Client: What is the target?

Consultant: It is a gluconate 2-dehydrogenase subunit 3 family protein from Chloroflexota, possibly a single domain of it.

Client: The binder is a 75-residue minibinder. These are the sequences.

Target: MSSTMSALFDECQLRCLAALLDTLIPPDDFPGAWDAGVGDYLQRQLQGDLADLGSSYHDFLRCLDAAARHLHKRDFADLALDARSELLHKVENHQITASWMLEPGKFFPKIVEHCGEGYYSDPGNGGNREGIAWQMIGFEVRG

Starting binder: SKEEIYEKLKEFYKKLKEQMKENDSFFEQFLKFFKEMEKFLQEIYKEFGLDPKEFSKIAPEFFKEMMKFLKEFVQ

Predicted starting complex, target first:
Amino acid sequence: MSSTMSALFDECQLRCLAALLDTLIPPDDFPGAWDAGVGDYLQRQLQGDLADLGSSYHDFLRCLDAAARHLHKRDFADLALDARSELLHKVENHQITASWMLEPGKFFPKIVEHCGEGYYSDPGNGGNREGIAWQMIGFEVRG
Amino acid sequence: SKEEIYEKLKEFYKKLKEQMKENDSFFEQFLKFFKEMEKFLQEIYKEFGLDPKEFSKIAPEFFKEMMKFLKEFVQ
Repeated sequence: MSSTMSALFDECQLRCLAALLDTLIPPDDFPGAWDAGVGDYLQRQLQGDLADLGSSYHDFLRCLDAAARHLHKRDFADLALDARSELLHKVENHQITASWMLEPGKFFPKIVEHCGEGYYSDPGNGGNREGIAWQMIGFEVRG
Repeated sequence: SKEEIYEKLKEFYKKLKEQMKENDSFFEQFLKFFKEMEKFLQEIYKEFGLDPKEFSKIAPEFFKEMMKFLKEFVQ
């Protein structure tokens, strides 16, 4: 039996995830986490080694949007970086909760770990797209 | 020398580990860590002129170990 899964995240979830990842590793003189391919890395990991965390990721992203709407009347992805960062500090300090995920602050550190792994991993894993992390240090690699 | 670079990576990592123990916010430590890591790697490349392919082989393993240490400070 062949199971075809298009994407683990719908467009709204991808918007929120991209904003989350770009809050953790923001674009500046170098690309942020999203343009570096961390989202692709996560989707591959959630189909493999991290398969049992898919619902937790969905619930967490739902928490971010719910909190953003409550605090700012806007989706998380529509907030400025400073407001997104402040919201993540609230998550870490256990000031955000929801009926579908009582302790998003306990899951948040796993997301941070996965983001860093995706950003600095071998490009073959989906992240560090085209060796972007190596390019930040003046390192150019095609081979 | 490759040994000197490896020792500098170890010292950098150890220093960040000590700093993380002193701060309350894991998220804030992560943000500081990534900015400092970018600067550190740029200085290593500039100072030692690392062969790009050799540095990329060394760096991924260090980042995996670094992520493991960050995981240890998750409460």

What is the site like?

Consultant: It spans helices and loops of the target, mixing nonpolar residues such as Leu24 and Phe108 with tyrosines, histidines and glutamates. All structures and binding outcomes here are computed, not measured.

Client: The first trial puts Glu28→Leu/Phe30→Asp/Gln42→Arg into the binder's second helix. What happens?

Consultant: The starting design has no reliable pose, so the old residues have no known partners. Predicted affinity is lower. The variant also lacks a dependable pose, leaving no contacts to explain why.

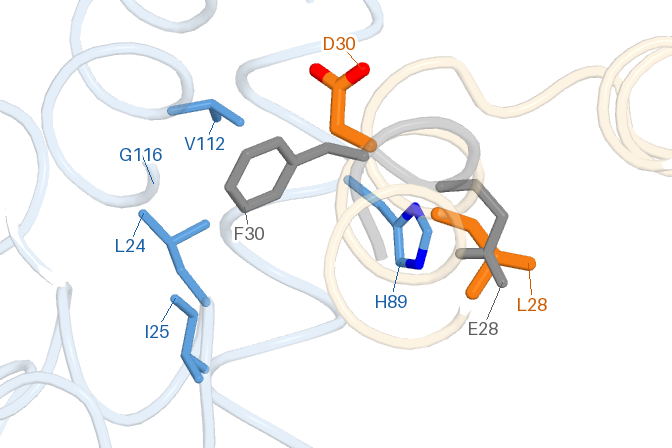
Glu28→Leu/Phe30→Asp near target Leu24, Ile25 and His89, with old side chains gray, new ones orange and target residues blue. Only one of the repeated predictions is pictured each time, with dashes for its possible hydrogen bonds; some don't hold up in repeat predictions, and the text doesn't count them.

Client: What about Met37→Gln, in the same helix?

Consultant: Met37 likewise has no contacts to go on. Computed binding stays about level, and the placement remains uncertain. The starting design is still the best design so far.

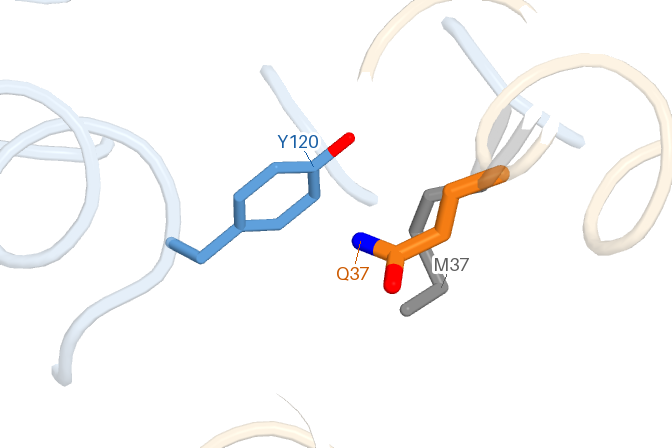
Met37→Gln beside target Tyr120.

Client: And Glu28→Asp/Phe34→Asn?

Consultant: Both are in the second helix, again without established partners. Predicted affinity is higher, making this the best design so far. A pose emerges in which Asp28 hydrogen-bonds to target His89, and Asn34 to target Tyr120 and the backbone of target Leu24. Such directional bonds may help fix the orientation, though neither substitution can be credited alone.

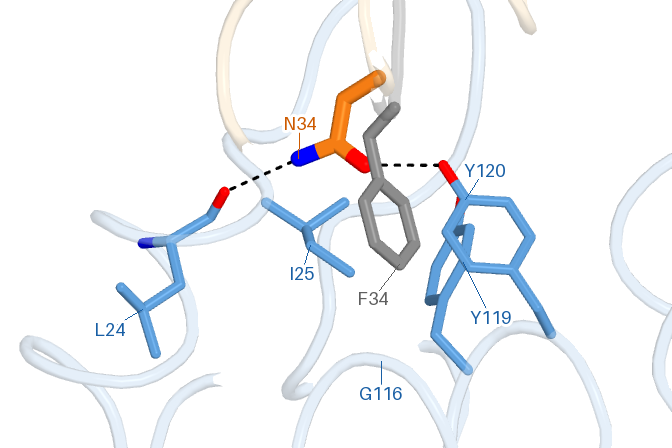
Phe34→Asn among target Leu24, Ile25, Tyr119 and Tyr120.

Client: On that design, what does Leu31→Phe/Glu38→Asp/Tyr45→Leu do?

Consultant: Along the second helix, Leu31 grazes target Thr23 and Leu24, Glu38 rests on target Phe30 near the like-charged target Asp28, and Tyr45 lies against target Gly138. Computed binding goes down. The pose shifts, Phe31 meets target Pro26, and Leu45 has no lasting contact. Losing the tyrosine's packing may contribute, while Asp38 keeps a negative charge by an acidic patch.

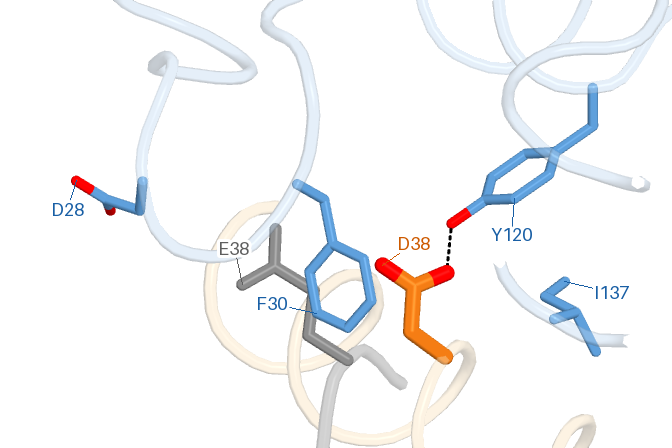
Glu38→Asp with target Asp28, Phe30, Tyr120 and Ile137.

Client: How does Pro60→Leu fare?

Consultant: Pro60, in the binder's third helix, makes no consistent contact. Predicted affinity is much higher, and this becomes the best design so far. Leu60 packs against target Glu117, and the binder repositions. Its Leu31 now meets target Leu24, its Ala59 meets target Tyr120, and its Glu38 hydrogen-bonds to target Tyr119, while some packing by binder Phe30, Met37 and Lys71 is lost. Proline lacks the backbone NH that helices use for hydrogen bonding, so replacing it probably steadies the helix as well as adding contact.

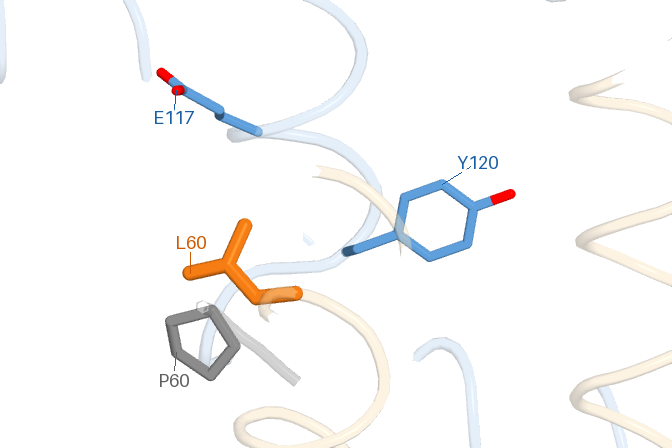
Pro60→Leu by target Glu117 and Tyr120, with the old binder laid onto the new pose.

Client: What comes of Phe27→Met/Asp28→Glu/Leu60→His?

Consultant: In the second helix, Phe27 nestles among target Leu24, Ser85, Leu88, His89 and Phe108, and Asp28 bonds to that histidine. Leu60 rests on target Glu117. Computed binding goes down sharply. Met27 keeps most of those neighbors but loses Ser85, Glu28 loses the hydrogen bond, and His60 only brushes target Tyr120. A flexible chain may fill the pocket less well than a ring, and the longer acid may overshoot, but the blame cannot be divided.

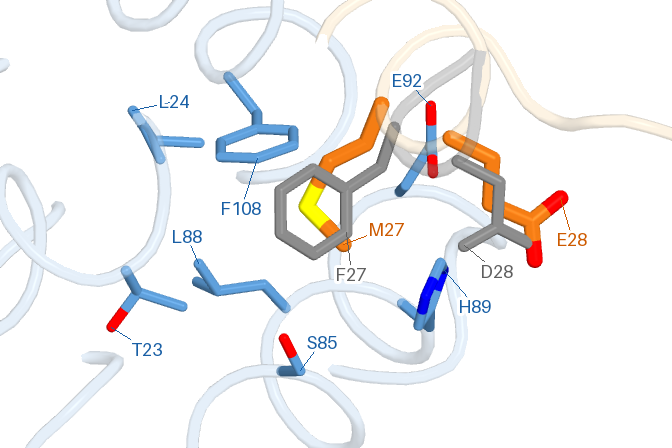
Phe27→Met/Asp28→Glu with target Leu24, Ser85, Leu88, His89 and Phe108.

Client: And Phe63→Val alone?

Consultant: Phe63 extends from the third helix across target Glu113, Gly116, Glu117 and Tyr120. With valine, predicted affinity is far lower. Val63 cannot reach Glu113, and the binder's hydrogen bonds to target Tyr119 and Tyr120 disappear. Glycine leaves a hollow on a helix surface, and a broad ring probably covers this one in a way a short side chain cannot.

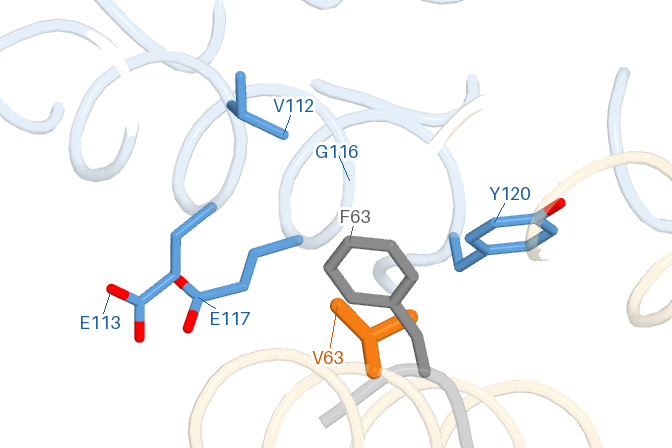
Phe63→Val facing target Glu113, Gly116, Glu117 and Tyr120.

Client: What does Gln42→Leu do?

Consultant: Gln42, in the second helix, leans on target Phe30. Computed binding hardly moves. Leu42 keeps that contact and adds target Ile137, so extra nonpolar surface seems to earn little here. Gln42 stays.

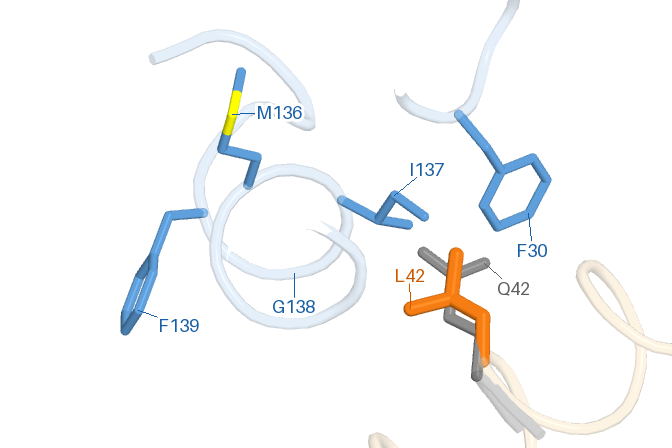
Gln42→Leu near target Phe30, Met136 and Ile137.

Client: How about Ser25→Arg/Leu31→Met/Phe55→Leu?

Consultant: Ser25, in a binder loop, hydrogen-bonds to target Glu92. Leu31 sits against target Leu24, and Phe55, in the third helix, has no stable partner. This trial's predicted affinity is lower. Arg25 scarcely reaches Glu92 despite the opposite charge, and Met31 only skims Leu24. Leu55 gains target Trp134, but that apparently fails to repay the loosened contacts.

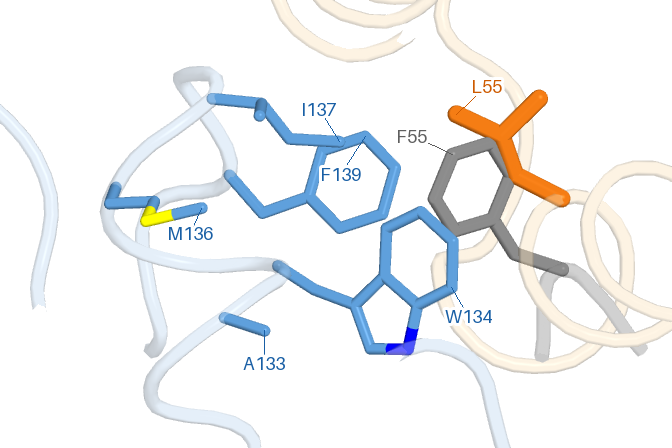
Phe55→Leu near target Trp134, Met136 and Ile137.

Client: Suppose the substitutions are Asn34→Tyr/Gln42→Leu?

Consultant: Asn34 bonds to target Tyr120, and Gln42 touches target Phe30. Computed binding goes down a long way. Tyr34 lies on target Ile25 instead, and Leu42 makes only glancing contacts. Binder Glu38 also loses its bond to target Tyr119, and binder Leu41 leaves Tyr120. Since Leu42 alone is neutral, Tyr34 is the likely cause, perhaps by disturbing the fit around the target's tyrosines.

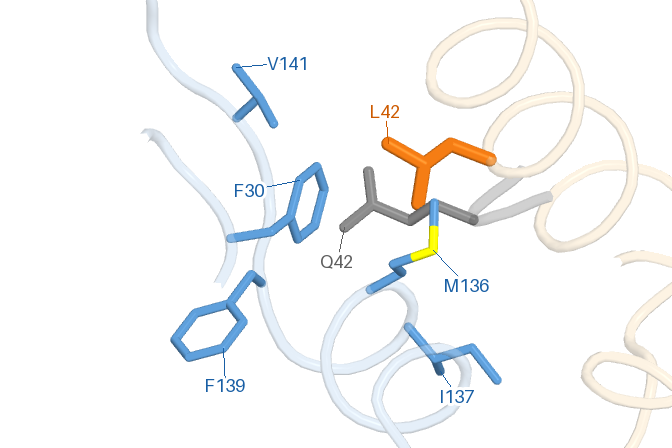
Gln42→Leu with target Phe30, Met136, Ile137 and Phe139.

Client: What happens with Leu60→Tyr/Lys71→Asn?

Consultant: In the third helix, Leu60 contacts target Glu117 and Lys71 forms a salt bridge with target Glu113. Predicted affinity is essentially unchanged, so neither is kept. Tyr60 still packs on Glu117. Asn71 gives up the bridge, but binder Lys64 now pairs with both glutamates, which may compensate.

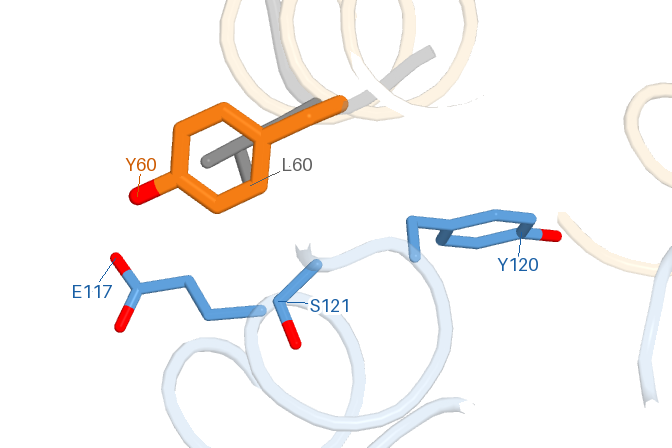
Leu60→Tyr beside target Glu117, Tyr120 and Ser121.

Client: And with Met37→Leu/Lys46→Asp?

Consultant: These second-helix residues only just reach the target, Met37 at Tyr120 and Lys46 at Glu140. There is no real change in computed binding. Leu37 settles against Tyr120, while Asp46 has no regular partner. The effects may be small or may cancel, and the best design so far stands.

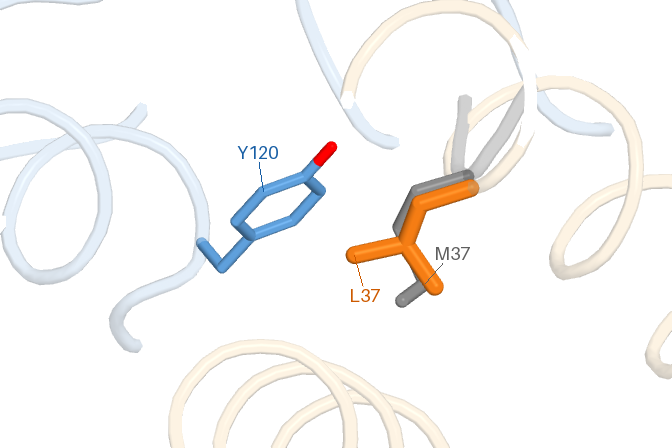
Met37→Leu next to target Tyr120.

Client: What about Asn34→Trp?

Consultant: That replaces the residue hydrogen-bonded to target Tyr120. Predicted affinity holds about steady. Trp34 spreads over target Ile25, Gly116, Tyr119 and Tyr120, and this packing plausibly offsets the lost bonds to the tyrosines. Bulk alone therefore cannot explain the Tyr34 result, since how the ring sits seems to matter. Asn34 is retained.

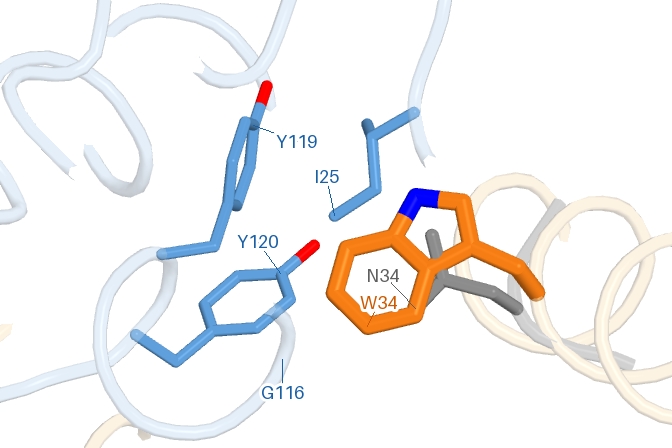
Asn34→Trp among target Ile25, Gly116, Tyr119 and Tyr120.

Client: How does Glu38→Gln/Phe55→His/Lys64→Arg turn out?

Consultant: Glu38 touches target Phe30 and bonds to target Tyr119, but sits near the negative target Asp28. Phe55 has no steady partner, and Lys64 packs against target Glu117. Computed binding goes up, giving a new best design so far. Gln38 keeps the hydrogen bond without the charge repulsion, Arg64 forms a salt bridge with Glu117, and His55 stays unengaged. Binder Lys39 also gains contact with target Phe30. Better charge matching is a reasonable explanation, though no substitution is isolated.

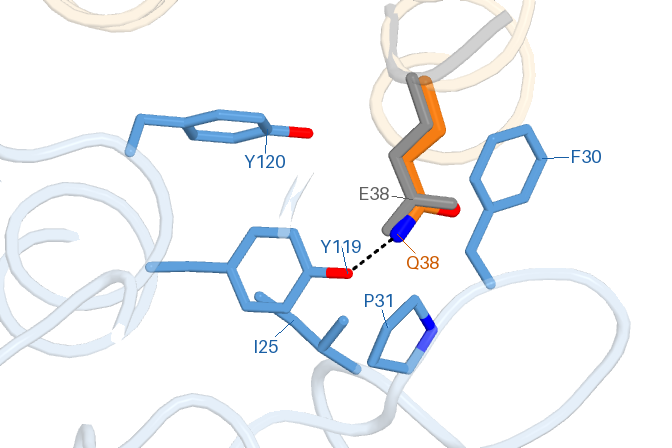
Glu38→Gln with target Ile25, Phe30, Pro31 and Tyr119.

Client: From there, what does Lys39→Arg/Lys46→Glu/Phe63→Asn do?

Consultant: Lys39 rests on target Phe30, Lys46 has no persistent contact, and Phe63 covers the patch around target Gly116. Predicted affinity is much lower. Arg39 nearly leaves Phe30, Glu46 finds no partner, and Asn63 loses target Glu113 and Glu117. As with valine, the smaller side chain at 63 probably leaves the patch underfilled.

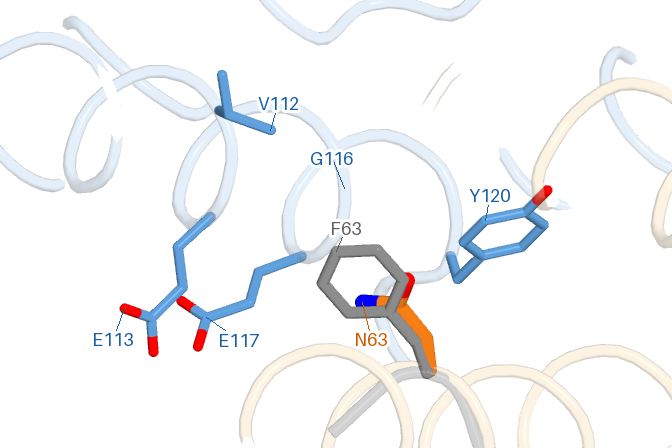
Phe63→Asn opposite target Glu113, Gly116, Glu117 and Tyr120.

Client: And Lys39→Arg/Phe63→Asn, leaving Lys46 in place?

Consultant: The old contacts are the same, Lys39 with target Phe30 and Phe63 around target Gly116. Against the best design so far, computed binding goes down, though less steeply. Arg39 holds on to Phe30 while Asn63 again misses both glutamates, which points toward the missing ring. The comparison suggests Glu46 adds to the previous loss, although it has no contacts that show why.

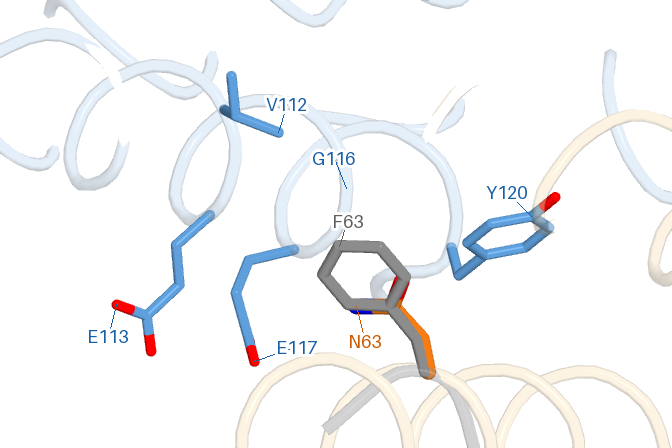
Phe63→Asn with target Val112, Glu113, Gly116, Glu117 and Tyr120.

Client: Which design is best overall?

Consultant: The one carrying Glu28→Asp/Phe34→Asn/Glu38→Gln/Phe55→His/Pro60→Leu/Lys64→Arg. Its predicted affinity is far higher than the starting design's, and its interface is modelled with confidence.

Final binder: SKEEIYEKLKEFYKKLKEQMKENDSFFDQFLKFNKEMQKFLQEIYKEFGLDPKEHSKIALEFFREMMKFLKEFVQ

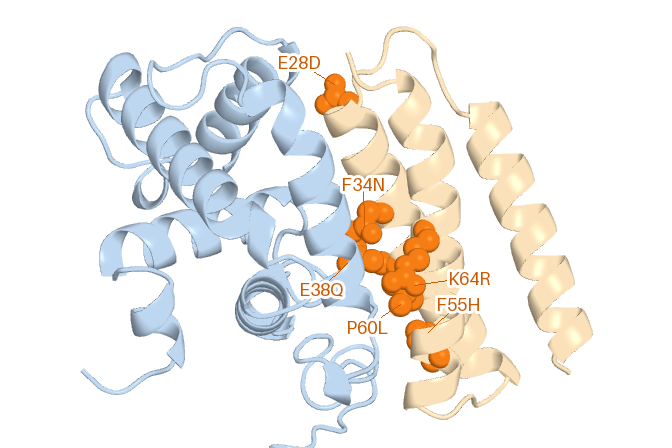
The whole final complex, with the target pale blue, the binder pale orange and side chains that differ from the start as orange spheres.

Client: So what does this target want from a binder?

Consultant: The predictions favor a pair of helices with aromatic anchors. Binder Phe63 covers the patch around target Gly116, and Phe27 fills the pocket by target Leu88 and Phe108, with the evidence clearest for Phe63. Binder Phe26 and Phe30 add packing around target Val112. Position 60 suits leucine, and apparently tyrosine, far better than proline.

Around these, the predictions favor well-placed polar groups: binder Ser25 for target Glu92, Asp28 for target His89, Asn34 for target Tyr120, and neutral Gln38 for target Tyr119. Positive side chains at binder 64 and 71 complement target Glu117 and Glu113.

They disfavor small residues at binder 63 and tyrosine at 34, although tryptophan is tolerated there. Less certainly, they argue against an acid at 38, glutamate at 46 and longer side chains at 25 and 28. Leucine at 37 or 42 adds contact without a clear gain in predicted affinity.